Designing a minibinder against a bacterial restriction endonuclease

Target sequence: MEAMERSEIIVKKYLLGAGYTDIVHEPDGKVSPDFLVNRQIAVEVRRLNQNEETATGHRGLEETSIPISRRIPKLLDSLGLPARGSSWFVWYSIKRPVPPRNELERAMREALLAFRYRPNQQRTHICLSGLTIEIVPASNMHPTFFVLGGSGDQDAGGFVLGEMQRNLKICVAEKSAKVARVRHRYPEWWLALVDYIGYGLEGGEQDQLRQIVRLEHSWDKIVIVNPRNPQEGFAL

Starting binder: RRYRFDFSISEEFLEEMLDNPDQGEEFFKSFDEIVAVIALLFRLLRKDPKNKKAKKFLKKLKKKYKDPFIAVILLRQ

Modelled complex:
């Protein structure tokens, strides 16, 4: 009895909303597909997210950004109480490649402590390996000397349809390779992609995406599912 | 054309900018930053339509950035 991943939960809701009732999760265990529908349709699930290239393939941008977002607020809190009634906002922005977390945190700590020793009332920009820091004074004292102002990711963002086209190529290629050795087990294979780029497309945008996406693939259907409204999905 | 931005603003920093709109105007300079801040202000105003500071800051940002394309992008987010 294994817990279903978030993207799998979303796709199951889509399938139920589309009228399918015979849905088996992980019919072959840890081997693809993620679902078997009506004992005939294998459904493989993946996030449609923004990816970066790695030595071995592709990795979602969030695999780096989420761990950083958990650690930096704790680092800021650890650097002491307000000095002379003053607090300072810290912004960070990720730019890959990012060094190992211990090296990154040490570099951040060193830079922030140097700033604390001699604060600057003007906006301060600090370039580190893997991220940049902006420091600005706060008008009010806060519980700590450094307060998180916000965060960004210089490798993320962009125009929705362009990013969907780029990452569709990545997802389709990756999953086609993953299922290749078991493709023969079922007569029909769908790729269900959970849309973390556009969070759903309107009909005009769907038509535009179909026009710009020219992918050769062997999937019987590729469905894009809105994670915010799973019953609404569309086929490419 | 929808544009996706990827950054977050803490509640403390948003409050700082609402209290000091000139400083906020100078801080946010890139297209992505402006789009995100305006989106946060629209969300705040849906919950609190009487927020004068948010209206004032939004008006200041719209005046500085006279591009109606930004406003259309944000309303569709």
């Amino acid at each position: 009895m294994e817990a279903m991943e978030r993207s799998e939960i979303i796709v199951k809701k889509y399938l139920l909303g589309a009228g399918y009732t015979d849905i088996v999760h992980e019919p072959d265990g840890k081997v693809s597909p993620d679902f078997l529908v009506n004992r005939q349709i294998a459904v493989e699930v993946r996030r449609l997210n923004q990816n970066e290239e790695t030595a071995t393939g592709h990795r979602g941008l969030e695999e780096t950004s989420i761990p950083i977002s958990r650690r930096i607020p704790k680092l800021l809190d650890s650097l002491g109480l307000p000095a002379r009634g003053s607090s300072w906002f810290v912004w960070y922005s990720i730019k890959r490649p990012v060094p190992p977390r211990n090296e990154l945190e040490r570099a951040m700590r060193e830079a922030l402590l140097a700033f604390r020793y001699r604060p600057n009332q003007q906006r301060t920009h600090i370039c580190l390996s893997g991220l940049t820091i902006e420091i600005v004074p706060a008008s009010n004292m806060h519980p700590t000397f450094f307060v998180l102002g916000g965060s960004g990711d210089q490798d993320a963002g962009g125009f929705v349809l362009g990013e969907m086209q780029r990452n569709l190529k990545i997802c389709v290629a990756e999953k086609s390779a993953k299922v290749a050795r078991v493709r023969h087990r079922y007569p029909e294979w769908w790729l269900a992609l959970v849309d973390y780029i556009g969070y759903g497309l309107e009909g005009g945008e769907q038509d535009q995406l179909r026009q710009i996406v020219r992918l050769e693939h062997s999937w019987d259907k590729i469905v894009i599912v809105n994670p915010r409204n799973p019953q609404e999905g569309f086929a490419l | 054309r929808r544009y996706r931005f990827d950054f977050s603003i803490s509640e403390e920093f948003l409050e700082e900018m609402l209290d000091n709109p000139d400083q906020g105007e100078e801080f946010f300079k890139s297209f992505d930053e402006i789009v995100a801040v305006i989106a946060l202000l629209f969300r705040l105003l849906r919950k609190d339509p009487k927020n004068k500071k948010a209206k004032k800051f939004l008006k200041k940002l719209k005046k500085k950035y006279k591009d109606p394309f930004i406003a259309v992008i944000l309303l569709r987010q």

None of these binders has been made or assayed, so every structure and binding effect here is a prediction.

The first mutant makes R2E, F7Y, E12Q and E26Q in the starting binder, our initial reference. Arg2 forms a salt bridge with target Glu205 and hydrogen bonds to the backbone of target Val160, Gly198 and Gly200. Phe7 rests on target Trp91, Glu12 on target Phe89, His142 and Val147, and Glu26 grazes target Arg123. The predicted effect is weaker binding, so the reference stays. Glu2 only meets target Phe159, and binder Arg1 takes over the salt bridge, while Tyr7 leaves Trp91 and Gln12 leaves Phe89. Reversing a charge beside Glu205 is a plausible cause, though it isn't isolated.

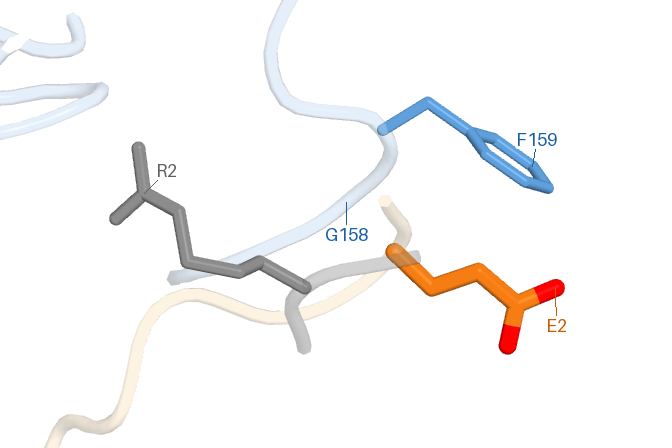
R2E near target Gly158 and Phe159, with the old binder laid onto the new pose, the old side chain gray, the new one orange and target residues blue. Here and below, any dashes link polar atoms that lie close in one sampled model; the description keeps to bonds found in a majority of the models.

Next is D6N. Asp6 pairs backbone to backbone with target Asp153, bringing like charges close, and touches target Ala156. Per the model, binding barely moves, and the reference is unchanged. Asn6 keeps both contacts without the charge, suggesting that the repulsion costs little.

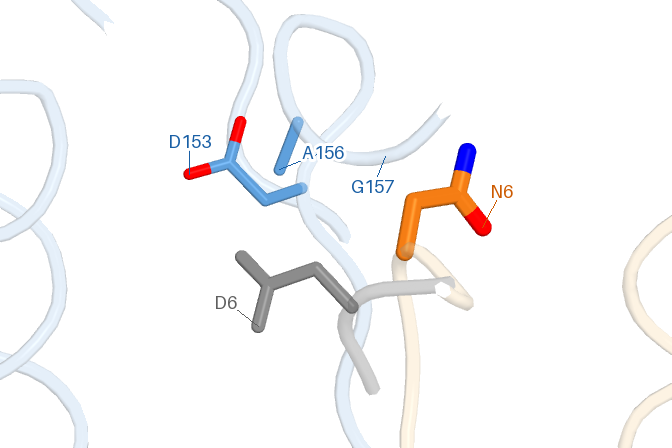
D6N with target Asp153, Ala156 and Gly157.

F13M replaces a ring that sits against target Phe89, Trp91 and Gly149. Incorporating it is predicted to reduce affinity, so Phe13 stays. Met13 reaches Phe89 and Gly149 but not Trp91. A slender, flexible side chain probably fills this aromatic patch less well.

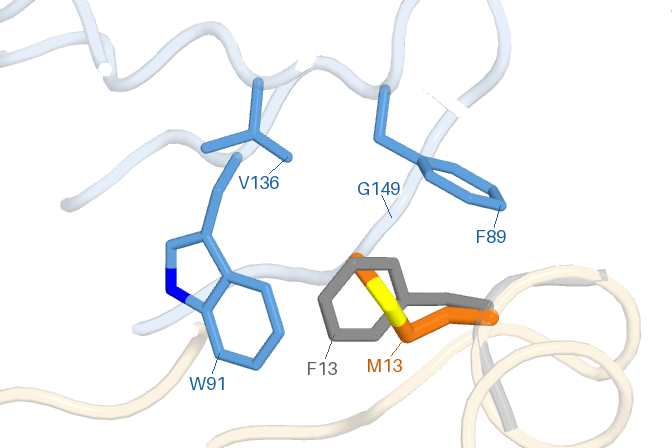
F13M with target Phe89, Trp91, Val136 and Gly149.

E12P and F69W come together. Glu12 lies on target Phe89, His142 and Val147, and Phe69 on target Phe159. With both mutations present, the modelled hold on the target stays about the same, and neither is kept. Pro12 loses His142 and Trp69 makes no lasting contact, so those interactions look dispensable.

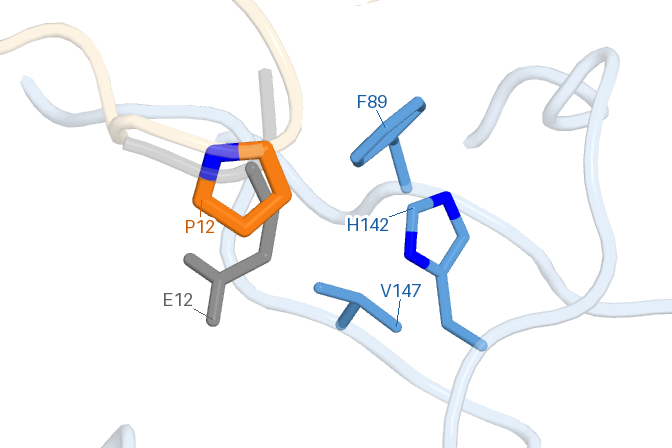
E12P with target Phe89, His142 and Val147.

The next mutant combines E12A, F13L, E16D and F27Y. Glu12 and Phe13 share target Phe89, Glu16 hydrogen bonds to target Ser139, and Phe27 leans on target Trp91, Arg123 and Val136. The predicted effect is stronger binding, and this becomes the reference.

Ala12 hardly touches the target, while Leu13 keeps the contacts of Phe13, including Trp91. The shorter Asp16 hydrogen bonds to target His142 and the backbone of target Ser139 and Asn140. Tyr27 lies against Phe89 and hydrogen bonds to both the side chain and backbone of Ser139. This richer polar network may explain the gain, but no single mutation can be credited from this mutant.

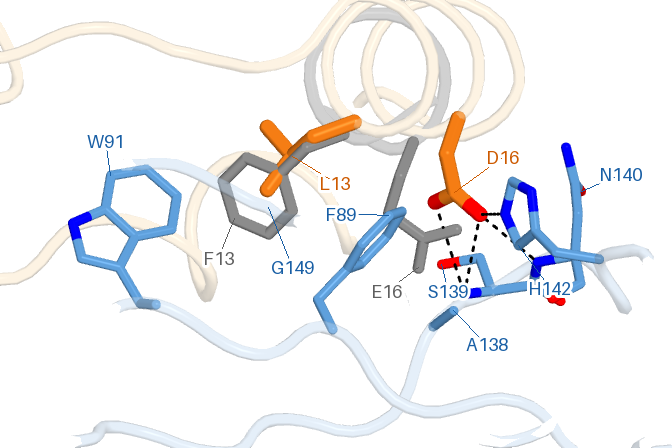
E16D and F13L with target Phe89, Trp91, Ser139, Asn140 and His142.

R4F changes a residue that hydrogen bonds to the backbone of target Gly158 and Tyr196. Computed binding moves neither up nor down to speak of, so Arg4 stays. Phe4 keeps the Gly158 backbone pairing and spreads over target Gln50, Gly157 through Val160, Glu163 and Ile197. The added packing may simply offset the lost hydrogen bond.

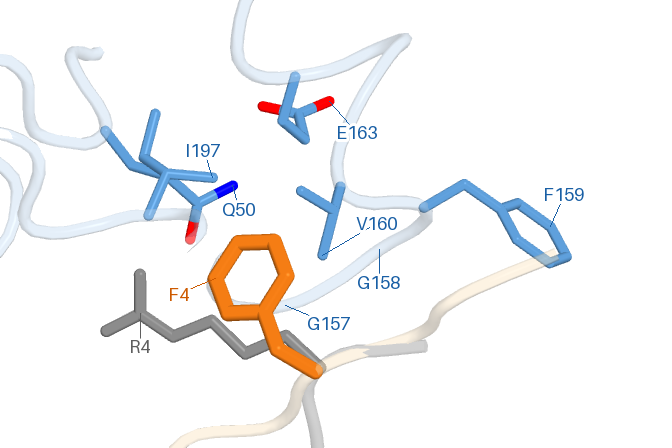
R4F with target Gln50, Gly157 through Val160, Glu163 and Ile197.

Now take R1Q, D6N, A12E and F28V. Arg1 touches target Phe159, Asp6 pairs with target Asp153, Ala12 skims target Phe89, and Phe28 rests on target Trp91. Incorporating the set should leave predicted affinity about level, and the reference stands. Gln1 and Asn6 preserve their contacts, Glu12 settles against Phe89, and Val28 loses Trp91. These positions seem tolerant, although opposing effects could be cancelling.

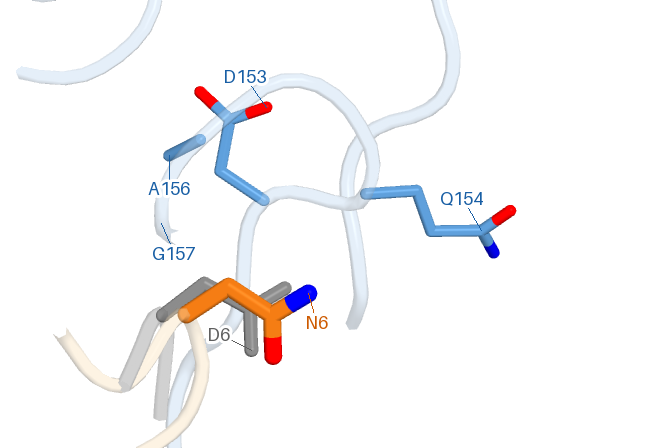
D6N with target Asp153, Gln154, Ala156 and Gly157.

S10W alters a small residue that hydrogen bonds to the backbone of target Leu148 and Gly149. With tryptophan there, the binder's hold is expected to loosen sharply, so Ser10 stays. Trp10 keeps the backbone pairing with Gly149 and adds contact with target Gly150, but loses the side-chain hydrogen bonds. A small hydroxyl apparently suits this stretch of target backbone far better than a bulky ring.

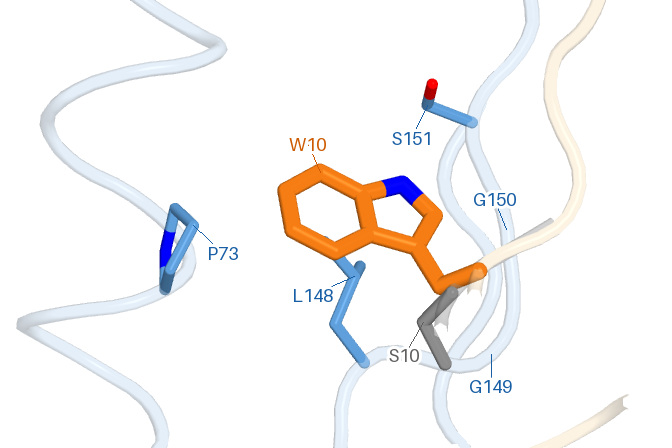
S10W with target Pro73 and Leu148 through Ser151.

E33Q sits in the binder's third helix, where Glu33 only brushes target Trp91 and Arg123. The expected effect is that binding gets stronger, and the mutation joins the reference. Gln33 packs against Trp91. A neutral amide is probably easier to place against that ring than a carboxylate, especially with the acidic target Glu134 nearby.

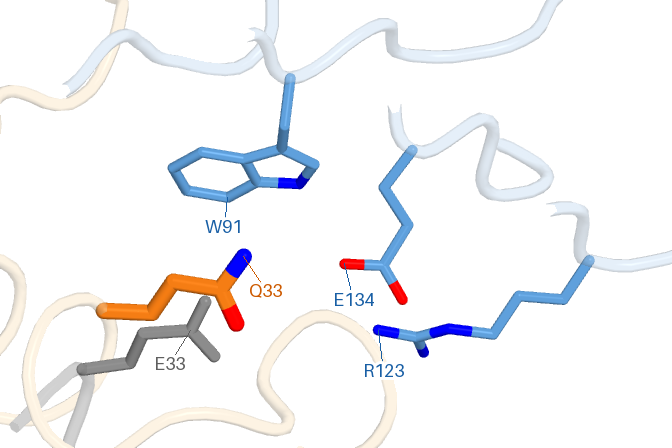
E33Q with target Trp91, Arg123 and Glu134.

The following mutant carries R1K, A12V, D16G and E26D. Arg1 touches target Phe159, Ala12 skims target Phe89, His142 and Val147, Asp16 bonds to target Ser139, Asn140 and His142, and Glu26 has a backbone hydrogen bond with target Arg123. Per the model, binding drops steeply, and the set is discarded. Lys1 keeps its contact and Val12 packs more fully, but Gly16 makes no lasting contact and Asp26 loses the Arg123 bond. D16G is my main suspect, since glycine erases the polar network and tends to destabilize helices, though E26D may contribute.

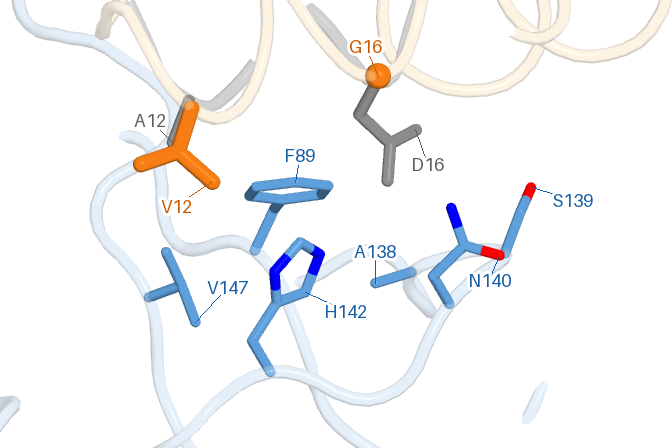
D16G and A12V with target Phe89, Ala138 through Asn140, His142 and Val147.

Y27F removes just a hydroxyl. Tyr27 touches target Phe89 and Val136 and hydrogen bonds to target Ser139 and Arg123. Incorporating this reversion is predicted to cut affinity heavily, so Tyr27 remains. Phe27 retains Val136 and the backbone bond with Arg123, but loses Ser139 and Phe89. The hydroxyl appears to anchor the ring, which suggests F27Y mattered in the earlier combination.

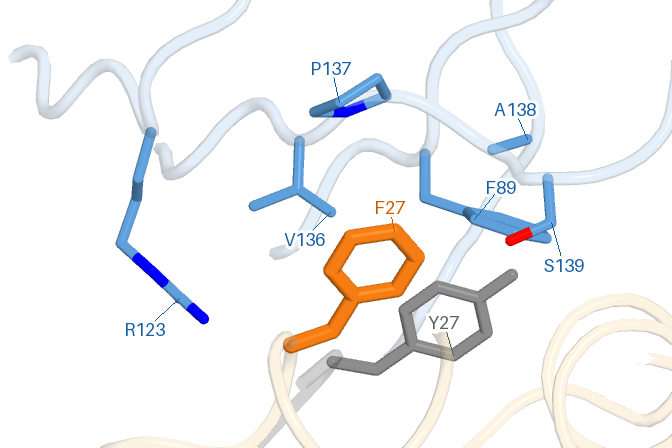
Y27F with target Phe89, Arg123 and Val136 through Ser139.

Next come R2Y, R4E, F7L and L13F. Arg2 bridges to target Glu205, both arginines bond to the target's backbone, Phe7 covers target Trp91, Ser151 and Gly152, and Leu13 meets target Phe89, Trp91 and Gly149. With these present, the modelled hold loosens greatly, and the reference is retained. Tyr2 and Glu4 lose all the arginines' hydrogen bonds, Leu7 makes only glancing contact, and Phe13 touches what Leu13 did. The loss of anchoring at the binder's N-terminus is the likeliest explanation, though the mutations can't be separated.

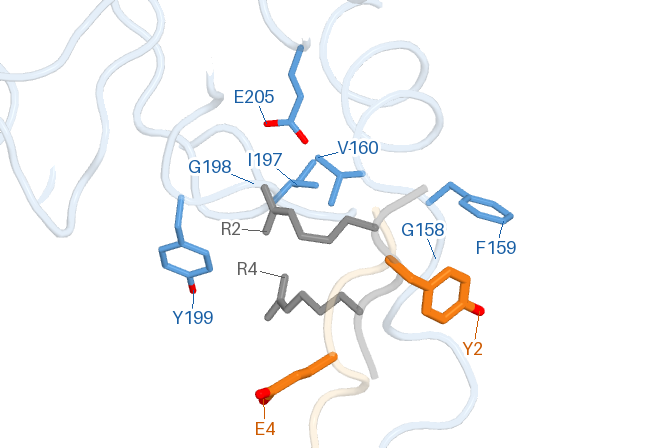
R2Y and R4E with target Gly158 through Val160, Ile197 through Tyr199 and Glu205.

K29Y replaces a lysine that lies against target Arg123 despite their like charges. The computed effect is weaker binding, so Lys29 stays. Tyr29 removes the repulsion and touches target Trp91, Arg123 and Glu134, while binder Tyr27 loses target Val136. The contacts don't clearly explain this result.

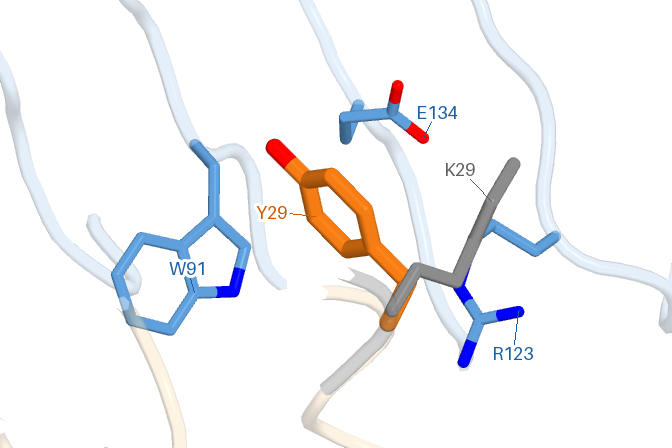
K29Y with target Trp91, Arg123 and Glu134.

F7G and D32W are tried as a pair. Phe7 lies on target Trp91, Ser151 and Gly152, while Asp32 has no consistent target contact. Computed binding moves upward, making this the new reference. Gly7 hardly touches the target, but Trp32 covers the same patch and extends to target Tyr92 and Ser93. Binder Gln33 also gains a hydrogen bond to target Glu134. It looks as if glycine clears room for a larger ring arriving from the third helix, though neither mutation is tried alone.

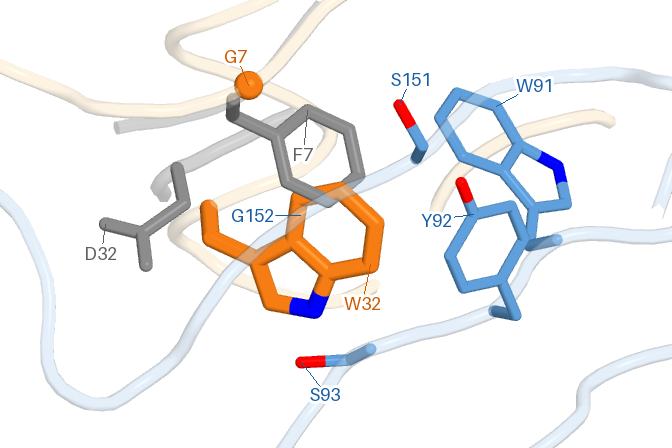
D32W and F7G with target Trp91, Tyr92, Ser93, Ser151 and Gly152.

Another mutant brings R1Q, R4V, A12P and Y27K. Arg1 touches target Phe159, Arg4 bonds to the backbone of target Gly158 and Ile197, Ala12 grazes target Val147 and its surroundings, and Tyr27 lies on target Phe89 while bonding to target Ser139, Trp91 and Arg123. Incorporating them is expected to reduce affinity, so none is kept.

Gln1 keeps its contact, Val4 keeps the Gly158 pairing but loses Ile197, and Pro12 meets Val147. Lys27 still bonds to the Ser139 side chain, but loses the bonds to its backbone and to Arg123. Since the other positions have tolerated changes before, I suspect lysine is an incomplete substitute for tyrosine.

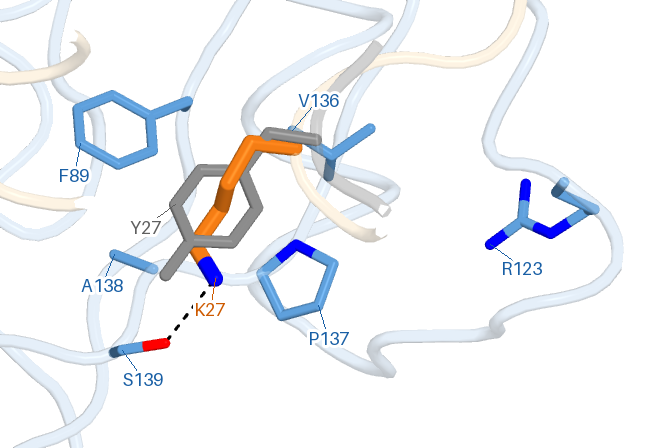
Y27K with target Phe89, Arg123 and Val136 through Ser139.

E26N changes a residue whose contact is a backbone hydrogen bond with target Arg123. With asparagine there, the predicted hold loosens, and Glu26 stays. Asn26 keeps that bond, but binder Tyr27 loses its own to Arg123, and binder Trp32 loses target Tyr92. Glutamate may help position this segment. The earlier glutamine and aspartate here also appear in mutants that fare worse, though alongside other mutations.

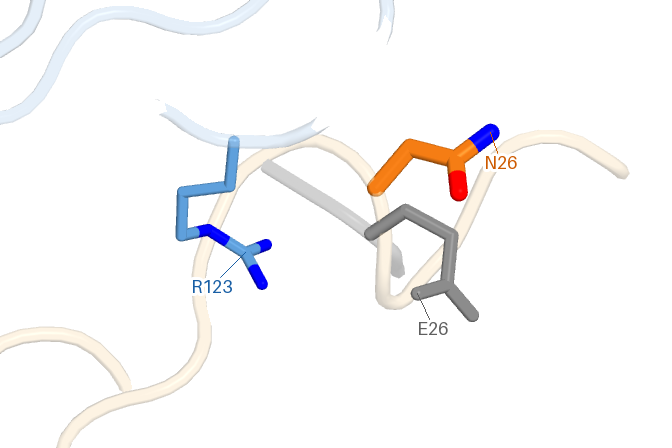
E26N with target Arg123.

The best design overall is the F7G and D32W mutant, which also carries E12A, F13L, E16D, F27Y and E33Q. It is predicted to bind far better than the starting binder, with a confidently modelled interface.

Final binder: RRYRFDGSISEALLEDMLDNPDQGEEYFKSFWQIVAVIALLFRLLRKDPKNKKAKKFLKKLKKKYKDPFIAVILLRQ

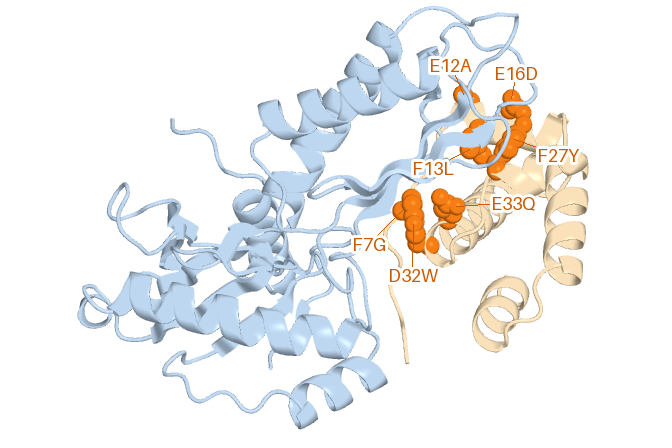
The final complex, with the target pale blue, the binder pale orange and side chains that differ from the start as orange spheres.

The predictions favor a binder that combines packing on the target's Phe89 and Trp91 with well-placed hydrogen bonds nearby. The clearest single-mutation evidence supports a small hydroxyl at binder position 10 for target Leu148 and Gly149, tyrosine at 27 for target Ser139, and neutral glutamine at 33 beside target Trp91. Combined mutations point to Arg2 for target Glu205, Asp16 for the target's Ser139 to His142 loop, a hydrophobic residue at 13 that reaches Trp91, and Trp32 paired with Gly7.

Binder positions 1, 6, 12 and 69 look forgiving, and position 4 accepts phenylalanine with its backbone pairing intact. The predictions argue against tryptophan at 10, methionine at 13, asparagine at 26, phenylalanine at 27 and tyrosine at 29, and less directly against losing Arg2 or Asp16. Extra packing alone is a poor guide on this target, especially when it costs a hydrogen bond.